Researcher: What surface does the binder cover on this target, the asymmetrical bis(5'-nucleosyl)-tetraphosphatase from Bacilli? The binder is a 65-residue minibinder.

Target: MQVQEKSCGAVVYYTDHGENHYLLICHRNGGHWAFAKGHVEAGETEIETAQREIQEETGLNVTIDPRFRTSVSYSPSPGVQKEVVYFVALSDQLTVTQQIEEVTNVLWLPYSLALERLTYENDRDILTQAQQYLLTKEGE

Starting binder: SFDEAVEEVFEILKAMGGNFEPSLFEIIQDTFKKHGMVVQGNQLMDLADYFREAYAEYEEERANQ

Backbone model:
């Protein structure tokens, strides 16, 4: 038997003087840094899930850009297959209200520092893709 | 296989008697690597939660016997 699970989130950014800053979340278990995400609830689209989870975890209201979409799939436990979908999302706010129960800290970091802070290579690959997408979208 | 790696991790945790938290991520990563699988990121965190819960259930069952 195989159970299917799905989570959605986004690489959240803002731009300051031509430099993108990215939102990283420190998770309670082990102090690992990653992006905001959470489980899809019944009746939600991927975009609705990502917006809701970002709002719940950080207090930010974001604009999702669905043209950037990447996903990873893996088994989180025996008998389960999980997909995590990431978009990019522009924040119109800088002030974060973090969710204490699951998130211990939240930081805005420029690209190079965000790459260093992300704990795992999968997340670094996602950030690299997001940065390339955003630079291409903005410039020529 | 995935199931074989899971079983091996759990046997290691049982042998440690619940004193595994400083090493849990390393145990998972090293054991899965021996079975040909790289575990990191979201998967590693999810597996760690799975093993924490599975071990807690194991200990509860032992305490009730």
């Amino acid at each position: 038997m195989q159970v299917q699970e799905k989570s959605c989130g986004a690489v959240v950014y803002y731009t300051d003087h031509g430099e993108n800053h990215y939102l990283l979340i420190c998770h309670r278990n082990g102090g690992h840094w990653a992006f905001a995400k959470g489980h899809v609830e019944a009746g939600e689209t991927e975009i609705e899930t990502a917006q809701r989870e970002i709002q719940e975890e950080t207090g930010l209201n974001v604009t999702i850009d669905p043209r950037f979409r990447t996903s990873v799939s893996y088994s989180p436990s025996p008998g389960v297959q999980k997909e995590v979908v990431y978009f990019v999302a522009l924040s119109d706010q800088l002030t974060v209200t973090q969710q204490i129960e699951e998130v211990t800290n939240v930081l805005w970091l420029p690209y190079s520092l965000a790459l260093e802070r992300l704990t795992y290579e999968n997340d670094r690959d996602i950030l690299t893709q997001a940065q390339q997408y955003l630079l291409t979208k903005e410039g020529e | 296989s995935f199931d074989e790696a899971v079983e091996e991790v759990f046997e290691i945790l049982k042998a440690m008697g619940g004193n595994f938290e400083p090493s849990l991520f390393e145990i998972i990563q090293d054991t899965f690597k021996k079975h040909g699988m790289v575990v990191q990121g979201n998967q590693l965190m999810d597996l760690a939660d799975y093993f924490r819960e599975a071990y807690a259930e194991y200990e509860e069952e032992r305490a009730n016997q």

Modeller: It covers strands bearing the target's H27, H32, K37, Y74, K82 and Y86, loops bearing N29, S75 to P78 and Y120, and a helix bearing N122. The binder's third helix supplies most of the contacts, joined by the loop before it and the other two helices. All structures here, and all verdicts on whether binding rises, falls or holds, come from computation rather than measurement. Each variant is compared with the reference, the best design so far.

Researcher: In the binder's third helix, Q43 lies against the target's Y74 and hydrogen-bonds to the backbone of S75. Would Q43->V give a stronger or weaker binder?

Modeller: Much weaker, by prediction, with no reliable bound arrangement. Valine cannot make that side-chain hydrogen bond, and its branched shape suits helices less well. Either could contribute.

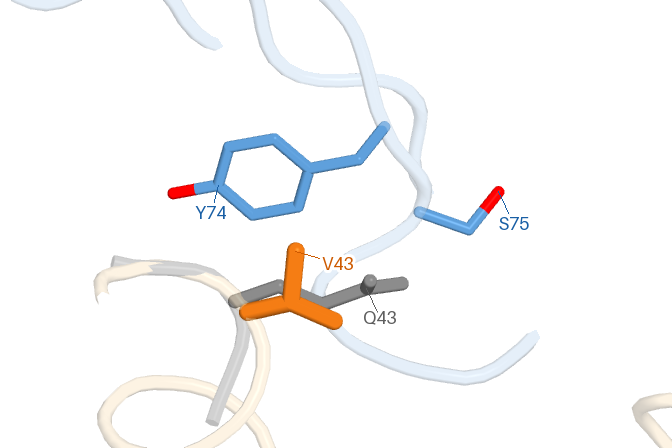
Q43->V near the target's Y74 and S75, with the old side chain gray, the new one orange and target residues blue. Throughout, dashed lines are the polar contacts of just the one model drawn; a bond that most other predictions lack is treated as absent in the text.

Researcher: The binder's D3, in the first helix, grazes the target's P78. Its N42, in the third, touches the target's K37 and Y74 and hydrogen-bonds to Y86. Does a variant with D3->W and N42->M outperform the reference?

Modeller: No, it is predicted to underperform badly. W3 rests on the target's P78, and M42 touches K37, V72, Y74, V84 and Y86. But the bond to Y86 goes, as do the binder Q40's bonds to the target's E121 and N122. Added greasy contact may not repay lost polar bonds, though neither replacement is tested alone.

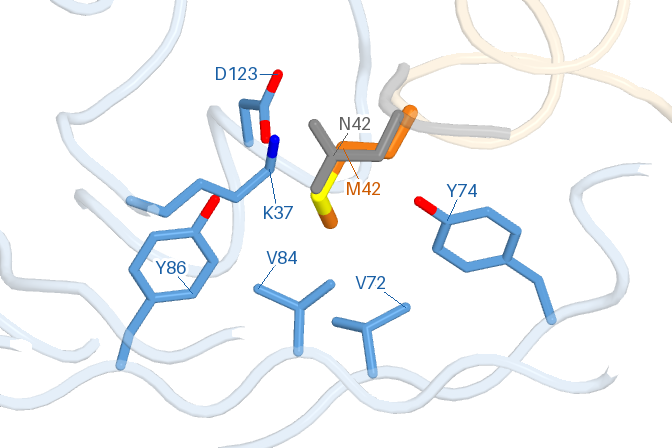
N42->M among the target's K37, V72, Y74, V84, Y86 and D123.

Researcher: What is your verdict on N42->D, at that same position by the target's K37, Y74 and Y86: help, hindrance or neither?

Modeller: Neither, in the prediction, so the reference stays. Aspartate keeps the bond to the target's Y86 and adds a salt bridge with K37. It also sits near the target's like-charged D123, and the binder's Q40 loses touch with N122. The gains and costs may cancel.

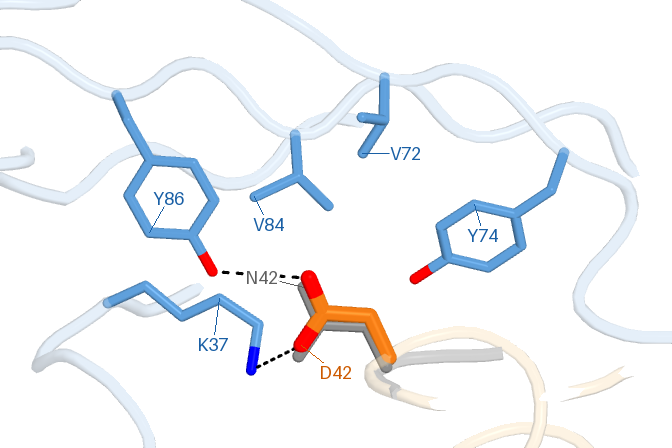
N42->D among the target's K37, V72, Y74, V84 and Y86.

Researcher: Further along the third helix, the binder's L47 rests on the target's P76, and its Y50 on S77 and P78. Can L47->W with Y50->R be regarded as beneficial?

Modeller: No, the pair is predicted to be very detrimental, and the binder finds no convincing placement. Prolines offer a good surface to aliphatic and aromatic side chains. Tryptophan may be too bulky here, or arginine a poor substitute for the ring, but the two cannot be separated.

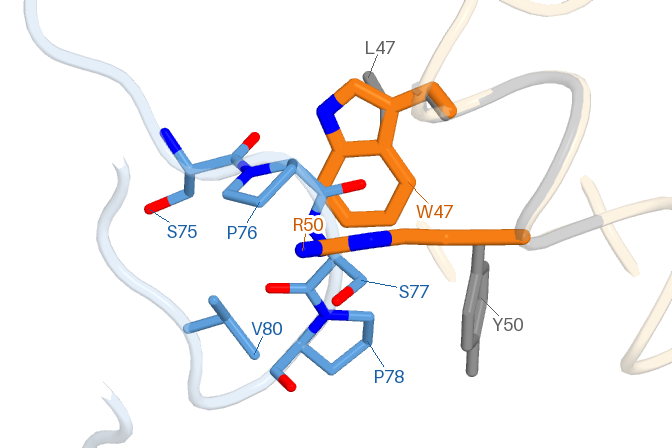
L47->W and Y50->R, laid onto the reference pose, beside the target's S75 to P78 and V80.

Researcher: The binder's loop residue Q40 touches the target's Y120 and N122, hydrogen-bonding to N122 and the backbone of E121. How is binding affected by Q40->N?

Modeller: Positively, by prediction, and this becomes the reference. The shorter amide gives up those bonds and keeps only contact with the target's N122, while the backbone of the binder's G41 gains a hydrogen bond to N122. Shortening the side chain may let the start of the third helix settle more favorably.

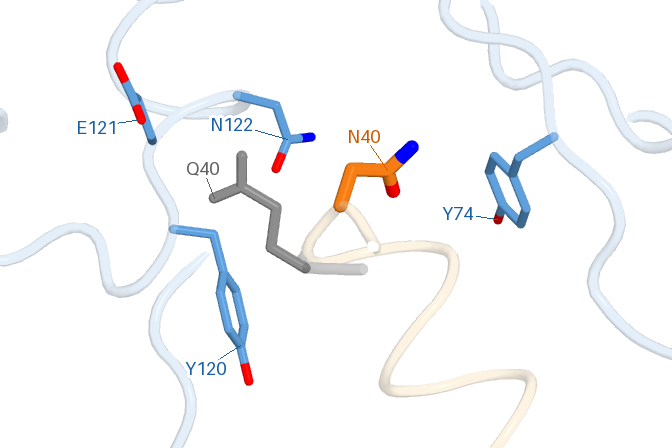
Q40->N near the target's Y74, Y120, E121 and N122.

Researcher: The binder's L47 starts out against the target's P76. Does the L47->V variant hold on more tightly?

Modeller: Seemingly not; its predicted grip loosens. Valine still reaches the target's P76, but the binder shifts: N40 trades the target's N122 for Y120, N42 touches K37, and G41 loses its bond to N122. A shorter, branched side chain may seat the helix differently.

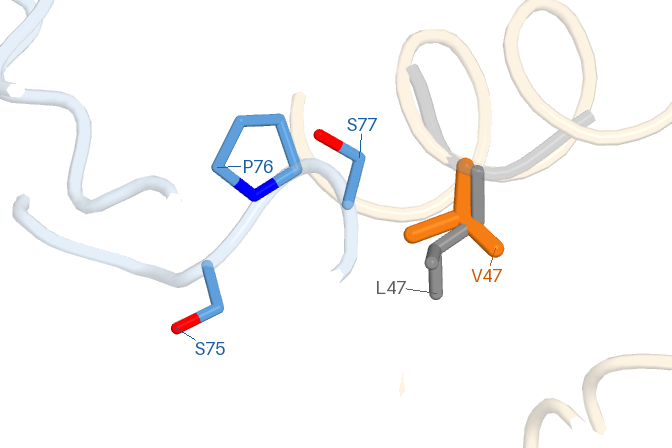
L47->V beside the target's S75, P76 and S77.

Researcher: The binder's G41 begins the third helix, with its backbone bonded to the target's N122, and L47 meets the target's P76. Would G41->E with L47->N bind more strongly or more weakly?

Modeller: Far more weakly, as modelled, and no dependable complex emerges. Glutamate adds bulk and charge where there was no side chain, while asparagine puts a polar group by a proline. Either could be responsible.

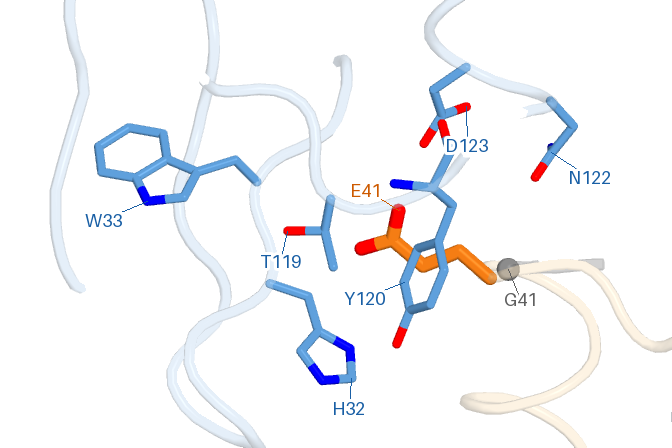
G41->E, laid onto the reference pose, near the target's H32, W33, T119, Y120, N122 and D123.

Researcher: In this reference, the binder's N42 touches only the target's Y74, and its L44, in the same helix, leans on the target's Y120. Does N42->D with L44->I outperform it?

Modeller: No, they are predicted to perform alike, and neither replacement is kept. D42 bridges to the target's K37, bonds to Y86 and touches Y74 and V84, again near D123. I44 still meets the target's Y120, and the binder's F25 gains contact with G30. The extra contacts bring no evident net gain.

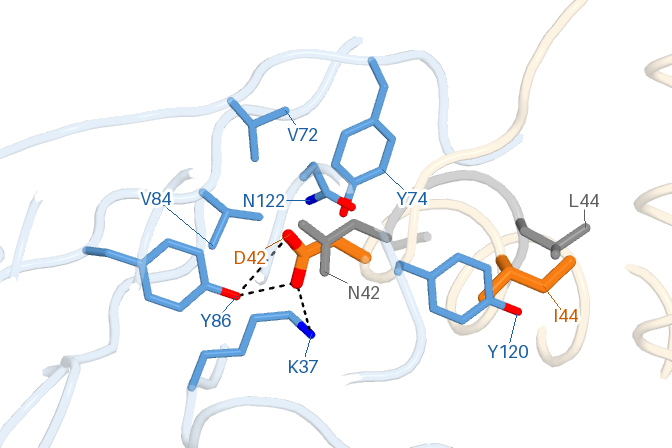
N42->D and L44->I among the target's K37, V72, Y74, V84, Y86, Y120 and N122.

Researcher: The binder's V6, in the first helix, touches the target's P78, and its N40 touches the target's N122. Are V6->M and N40->Y together a help, a hindrance or neither?

Modeller: A large predicted hindrance, leaving the bound position uncertain. Both side chains grow. Since a shorter residue does better at binder position 40, crowding by tyrosine is plausible, but methionine may share the blame.

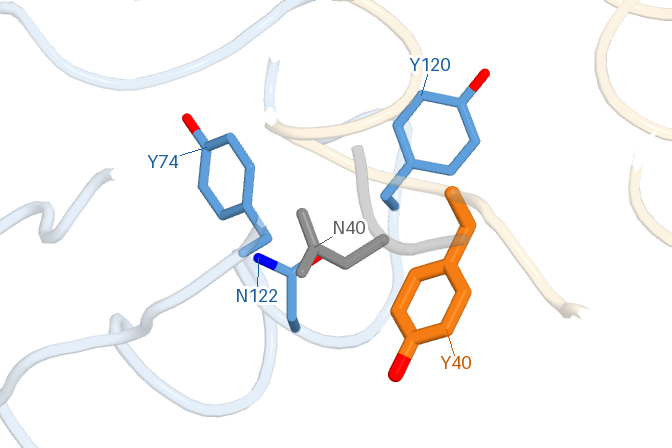
N40->Y near the target's Y74, Y120 and N122.

Researcher: The binder's M45, in the third helix, lies against the target's H27 and H32. Can M45->N be considered beneficial?

Modeller: No, it is computed to be detrimental. Asparagine loses the target's H27 and only brushes H32. Methionine's long, flexible, nonpolar chain probably covers these rings in a way that a short amide cannot.

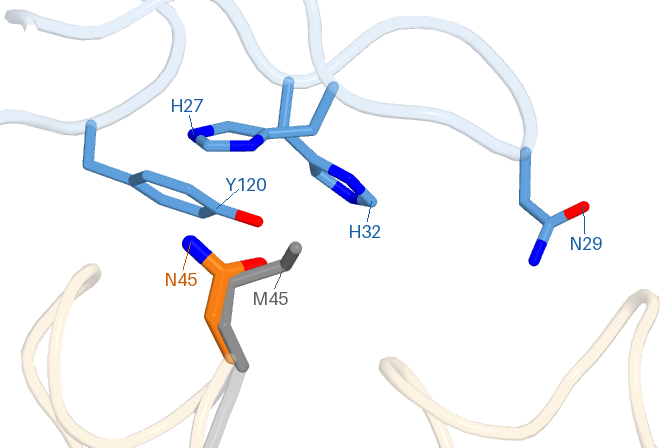
M45->N near the target's H27, N29, H32 and Y120.

Researcher: How does L44->A affect binding, given that the binder's leucine leans on the target's Y120?

Modeller: Positively, in the prediction, so it joins N40 in the reference. Alanine still touches the target's Y120, which now also hydrogen-bonds to the binder's Q29. The binder's F25 gains the target's G30, and its N42 regains K37. Isoleucine, in its paired variant, brought no gain, so reduced bulk may be what lets the neighbors close in. Alanine also favors helices.

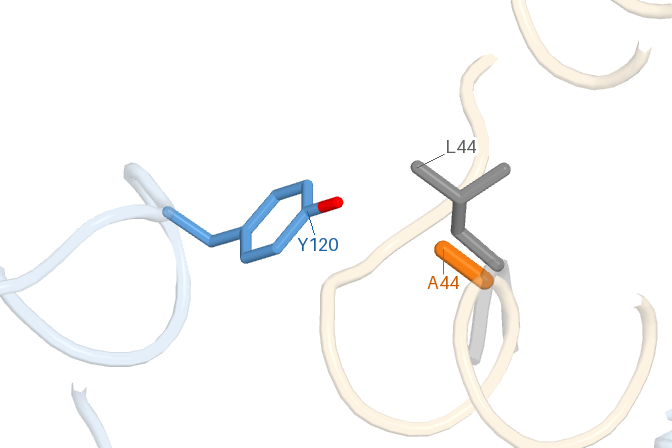
L44->A beside the target's Y120.

Researcher: That bond to the target's Y120 comes from Q29 in the binder's second helix. The binder's M45 now touches the target's H27 and N29, with a backbone hydrogen bond to the latter. Does Q29->R with M45->A hold on more tightly?

Modeller: Seemingly not; the modelled grip loosens greatly. R29 makes no lasting contact, and A45 only skims the target's H32. The binder's N42 picks up the target's V84, and its R52 bonds to the backbone of the target's N29 instead of the side chain. Both replacements remove contacts, so both may contribute.

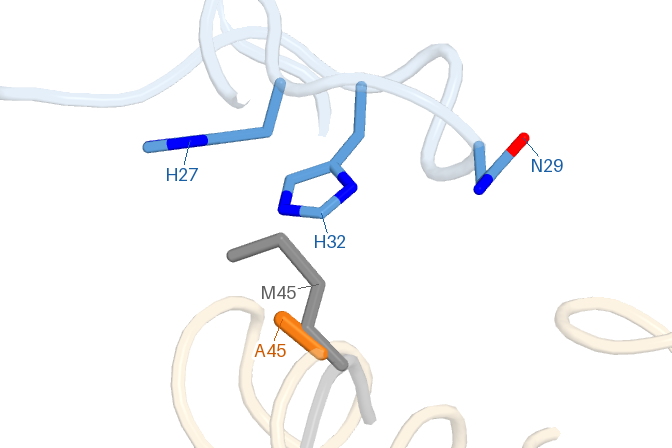
M45->A near the target's H27, N29 and H32.

Researcher: The binder's G41 contacts the target's N122 through its backbone. Would G41->M make a stronger or weaker binder?

Modeller: A much weaker one, by prediction. Methionine reaches the target's H32 and Y120, but the bond to N122 is gone. The binder's N42 also loses the target's K37, A44 loses Y120, and M45 loses its bond to the target's N29. A side chain here seems to wedge the helix out of place.

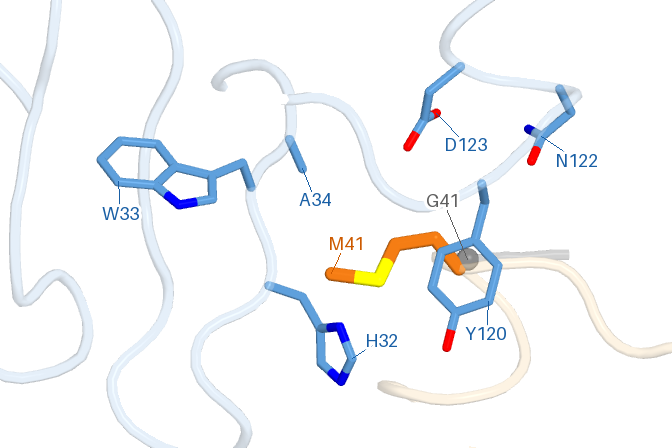
G41->M among the target's H32, W33, A34, Y120, N122 and D123.

Researcher: The binder's M45 meets the target's H27 and N29. Its neighbor D46 touches the target's Y74 and P76, hydrogen-bonds to Y74 and forms a salt bridge with K82. Does M45->Y with D46->V outperform the reference?

Modeller: No, it falls far short in the prediction, with no trustworthy docking. Valine can make neither of aspartate's polar interactions, and a rigid tyrosine may not fit where methionine does. Their separate costs are unknown.

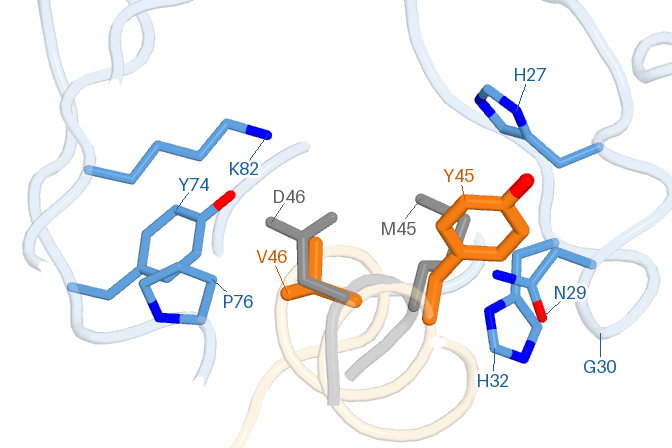
M45->Y and D46->V, laid onto the reference pose, near the target's H27, N29, G30, H32, Y74, P76 and K82.

Researcher: The binder's loop residue V39 has only glancing contact with the target's Y120. Is V39->I a help, a hindrance or neither?

Modeller: Neither, really, as computed, so valine stays. Isoleucine makes no persistent contact with the target. This position appears peripheral enough to tolerate a conservative replacement.

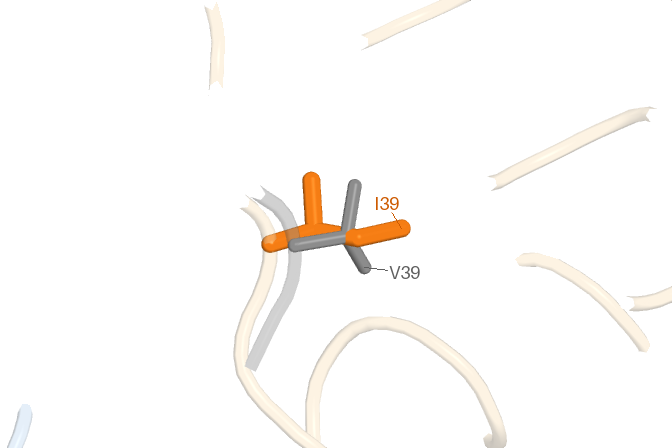
V39->I, with no target residue close enough to be drawn.

Researcher: Can G41->D be regarded as beneficial, at the binder position whose backbone bonds to the target's N122?

Modeller: No, it is predicted to be highly detrimental. D41 and the binder's M45 touch the target's Y120, but the bond to N122 disappears. The binder's Q29 loses its bond to Y120, and F25 loses the target's N29 and G30. With acidic and nonpolar side chains both faring badly, lack of room is the likeliest explanation.

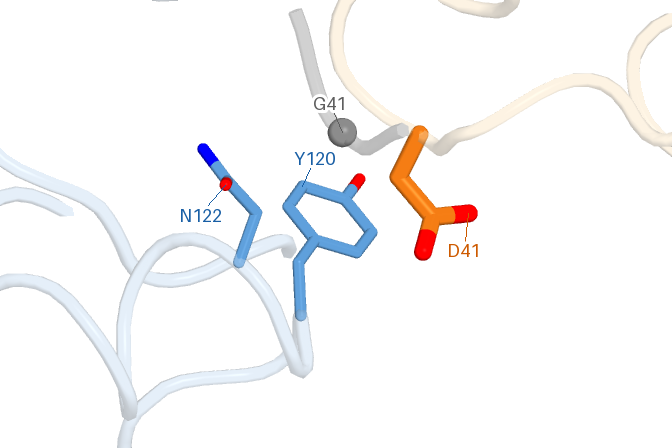
G41->D beside the target's Y120 and N122.

Researcher: The binder's Q43 touches the target's Y74 and bonds to the S75 backbone, while its Y50 covers the target's S77 and P78. How is binding affected by Q43->I with Y50->N?

Modeller: Very negatively, by prediction, and no clear binding mode remains. Isoleucine lacks glutamine's amide, as did valine, which was damaging alone. Losing the tyrosine ring may add to the harm, but that is not isolated.

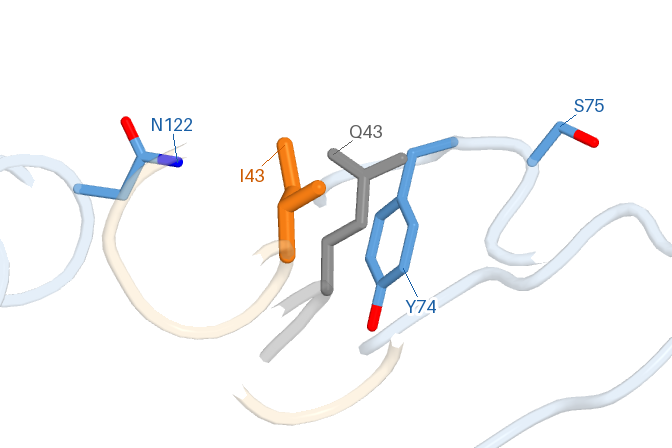
Q43->I near the target's Y74, S75 and N122.

Researcher: The binder's F2, in the first helix, rests on the target's S75, S77 and P78, and its M45 meets the target's H27 and N29. Does F2->V with M45->P hold on more tightly?

Modeller: Seemingly not; the predicted grip is far looser, with no credible bound structure. Proline tends to disrupt a helix, and valine offers much less surface than phenylalanine. Either might account for it.

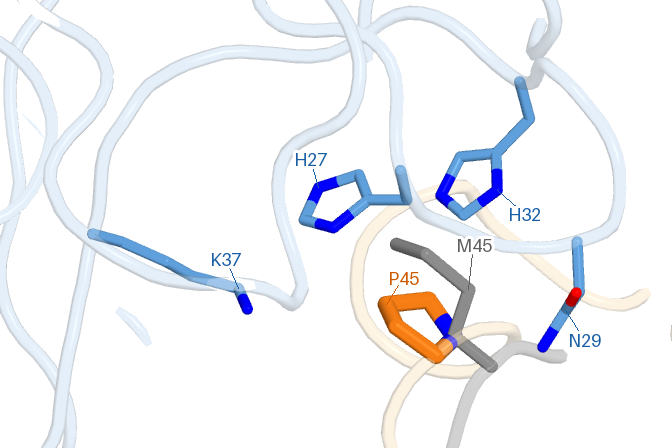
M45->P near the target's H27, N29, H32 and K37.

Researcher: The binder's Q29 hydrogen-bonds to the target's Y120. Its N42 touches the target's K37 and Y74 and bonds to Y86. Would Q29->E with N42->D give a stronger or weaker binder?

Modeller: Stronger, by prediction, and both are kept. E29 retains the bond to the target's Y120 and also lies against it. D42 keeps asparagine's contacts and adds the target's V84 and a salt bridge with K37, though D123 remains close. A carboxylate is a good acceptor for a tyrosine hydroxyl, and N42->D brought no gain earlier, which hints at E29. The background has changed, however, so the credit belongs to the pair.

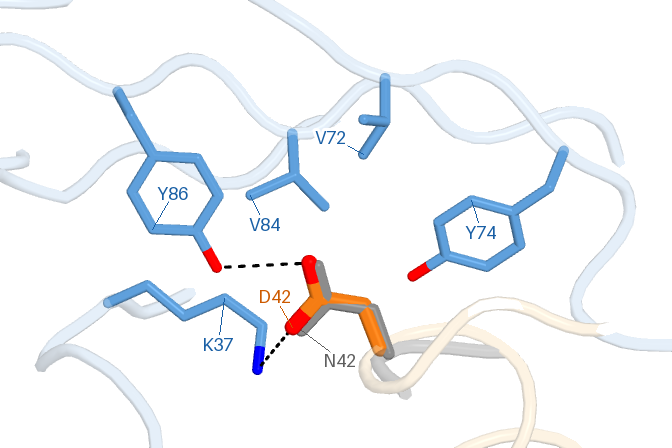
N42->D among the target's K37, V72, Y74, V84 and Y86.

Researcher: Which design is best overall?

Modeller: That variant, carrying Q29->E, Q40->N, N42->D and L44->A. It is predicted to bind far better than the starting design, and its interface is modelled with confidence.

Final binder: SFDEAVEEVFEILKAMGGNFEPSLFEIIEDTFKKHGMVVNGDQAMDLADYFREAYAEYEEERANQ

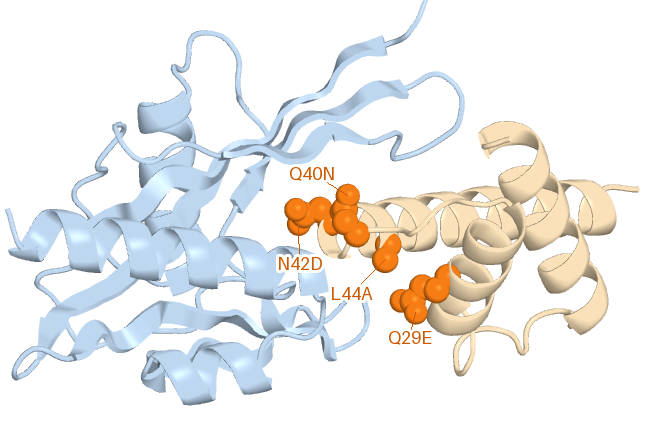
The whole final complex, with the target pale blue, the binder pale orange and the side chains that differ from the start as orange spheres.

Researcher: What does this target want from a binder?

Modeller: The predictions favor a compact start to the binder's third helix: asparagine at 40, glycine at 41 with its backbone bonded to the target's N122, and alanine at 44 against the target's Y120. Polar partners surround it. Glutamine at 43 bonds to the target's S75 backbone, and glutamate at 29, facing Y120, is favored together with aspartate at 42, facing K37 and Y86.

They also favor methionine at 45 by the target's H27 and leucine over valine at 47. The binder's D46 pairs with the target's Y74 and K82, and F2, V6 and Y50 cover the loop around P78, though these four are changed only in pairs, so their individual importance is less certain.

The predictions argue against adding a side chain at binder position 41, putting branched nonpolar residues at 43, shortening 45, or trading hydrogen bonds for greasy bulk.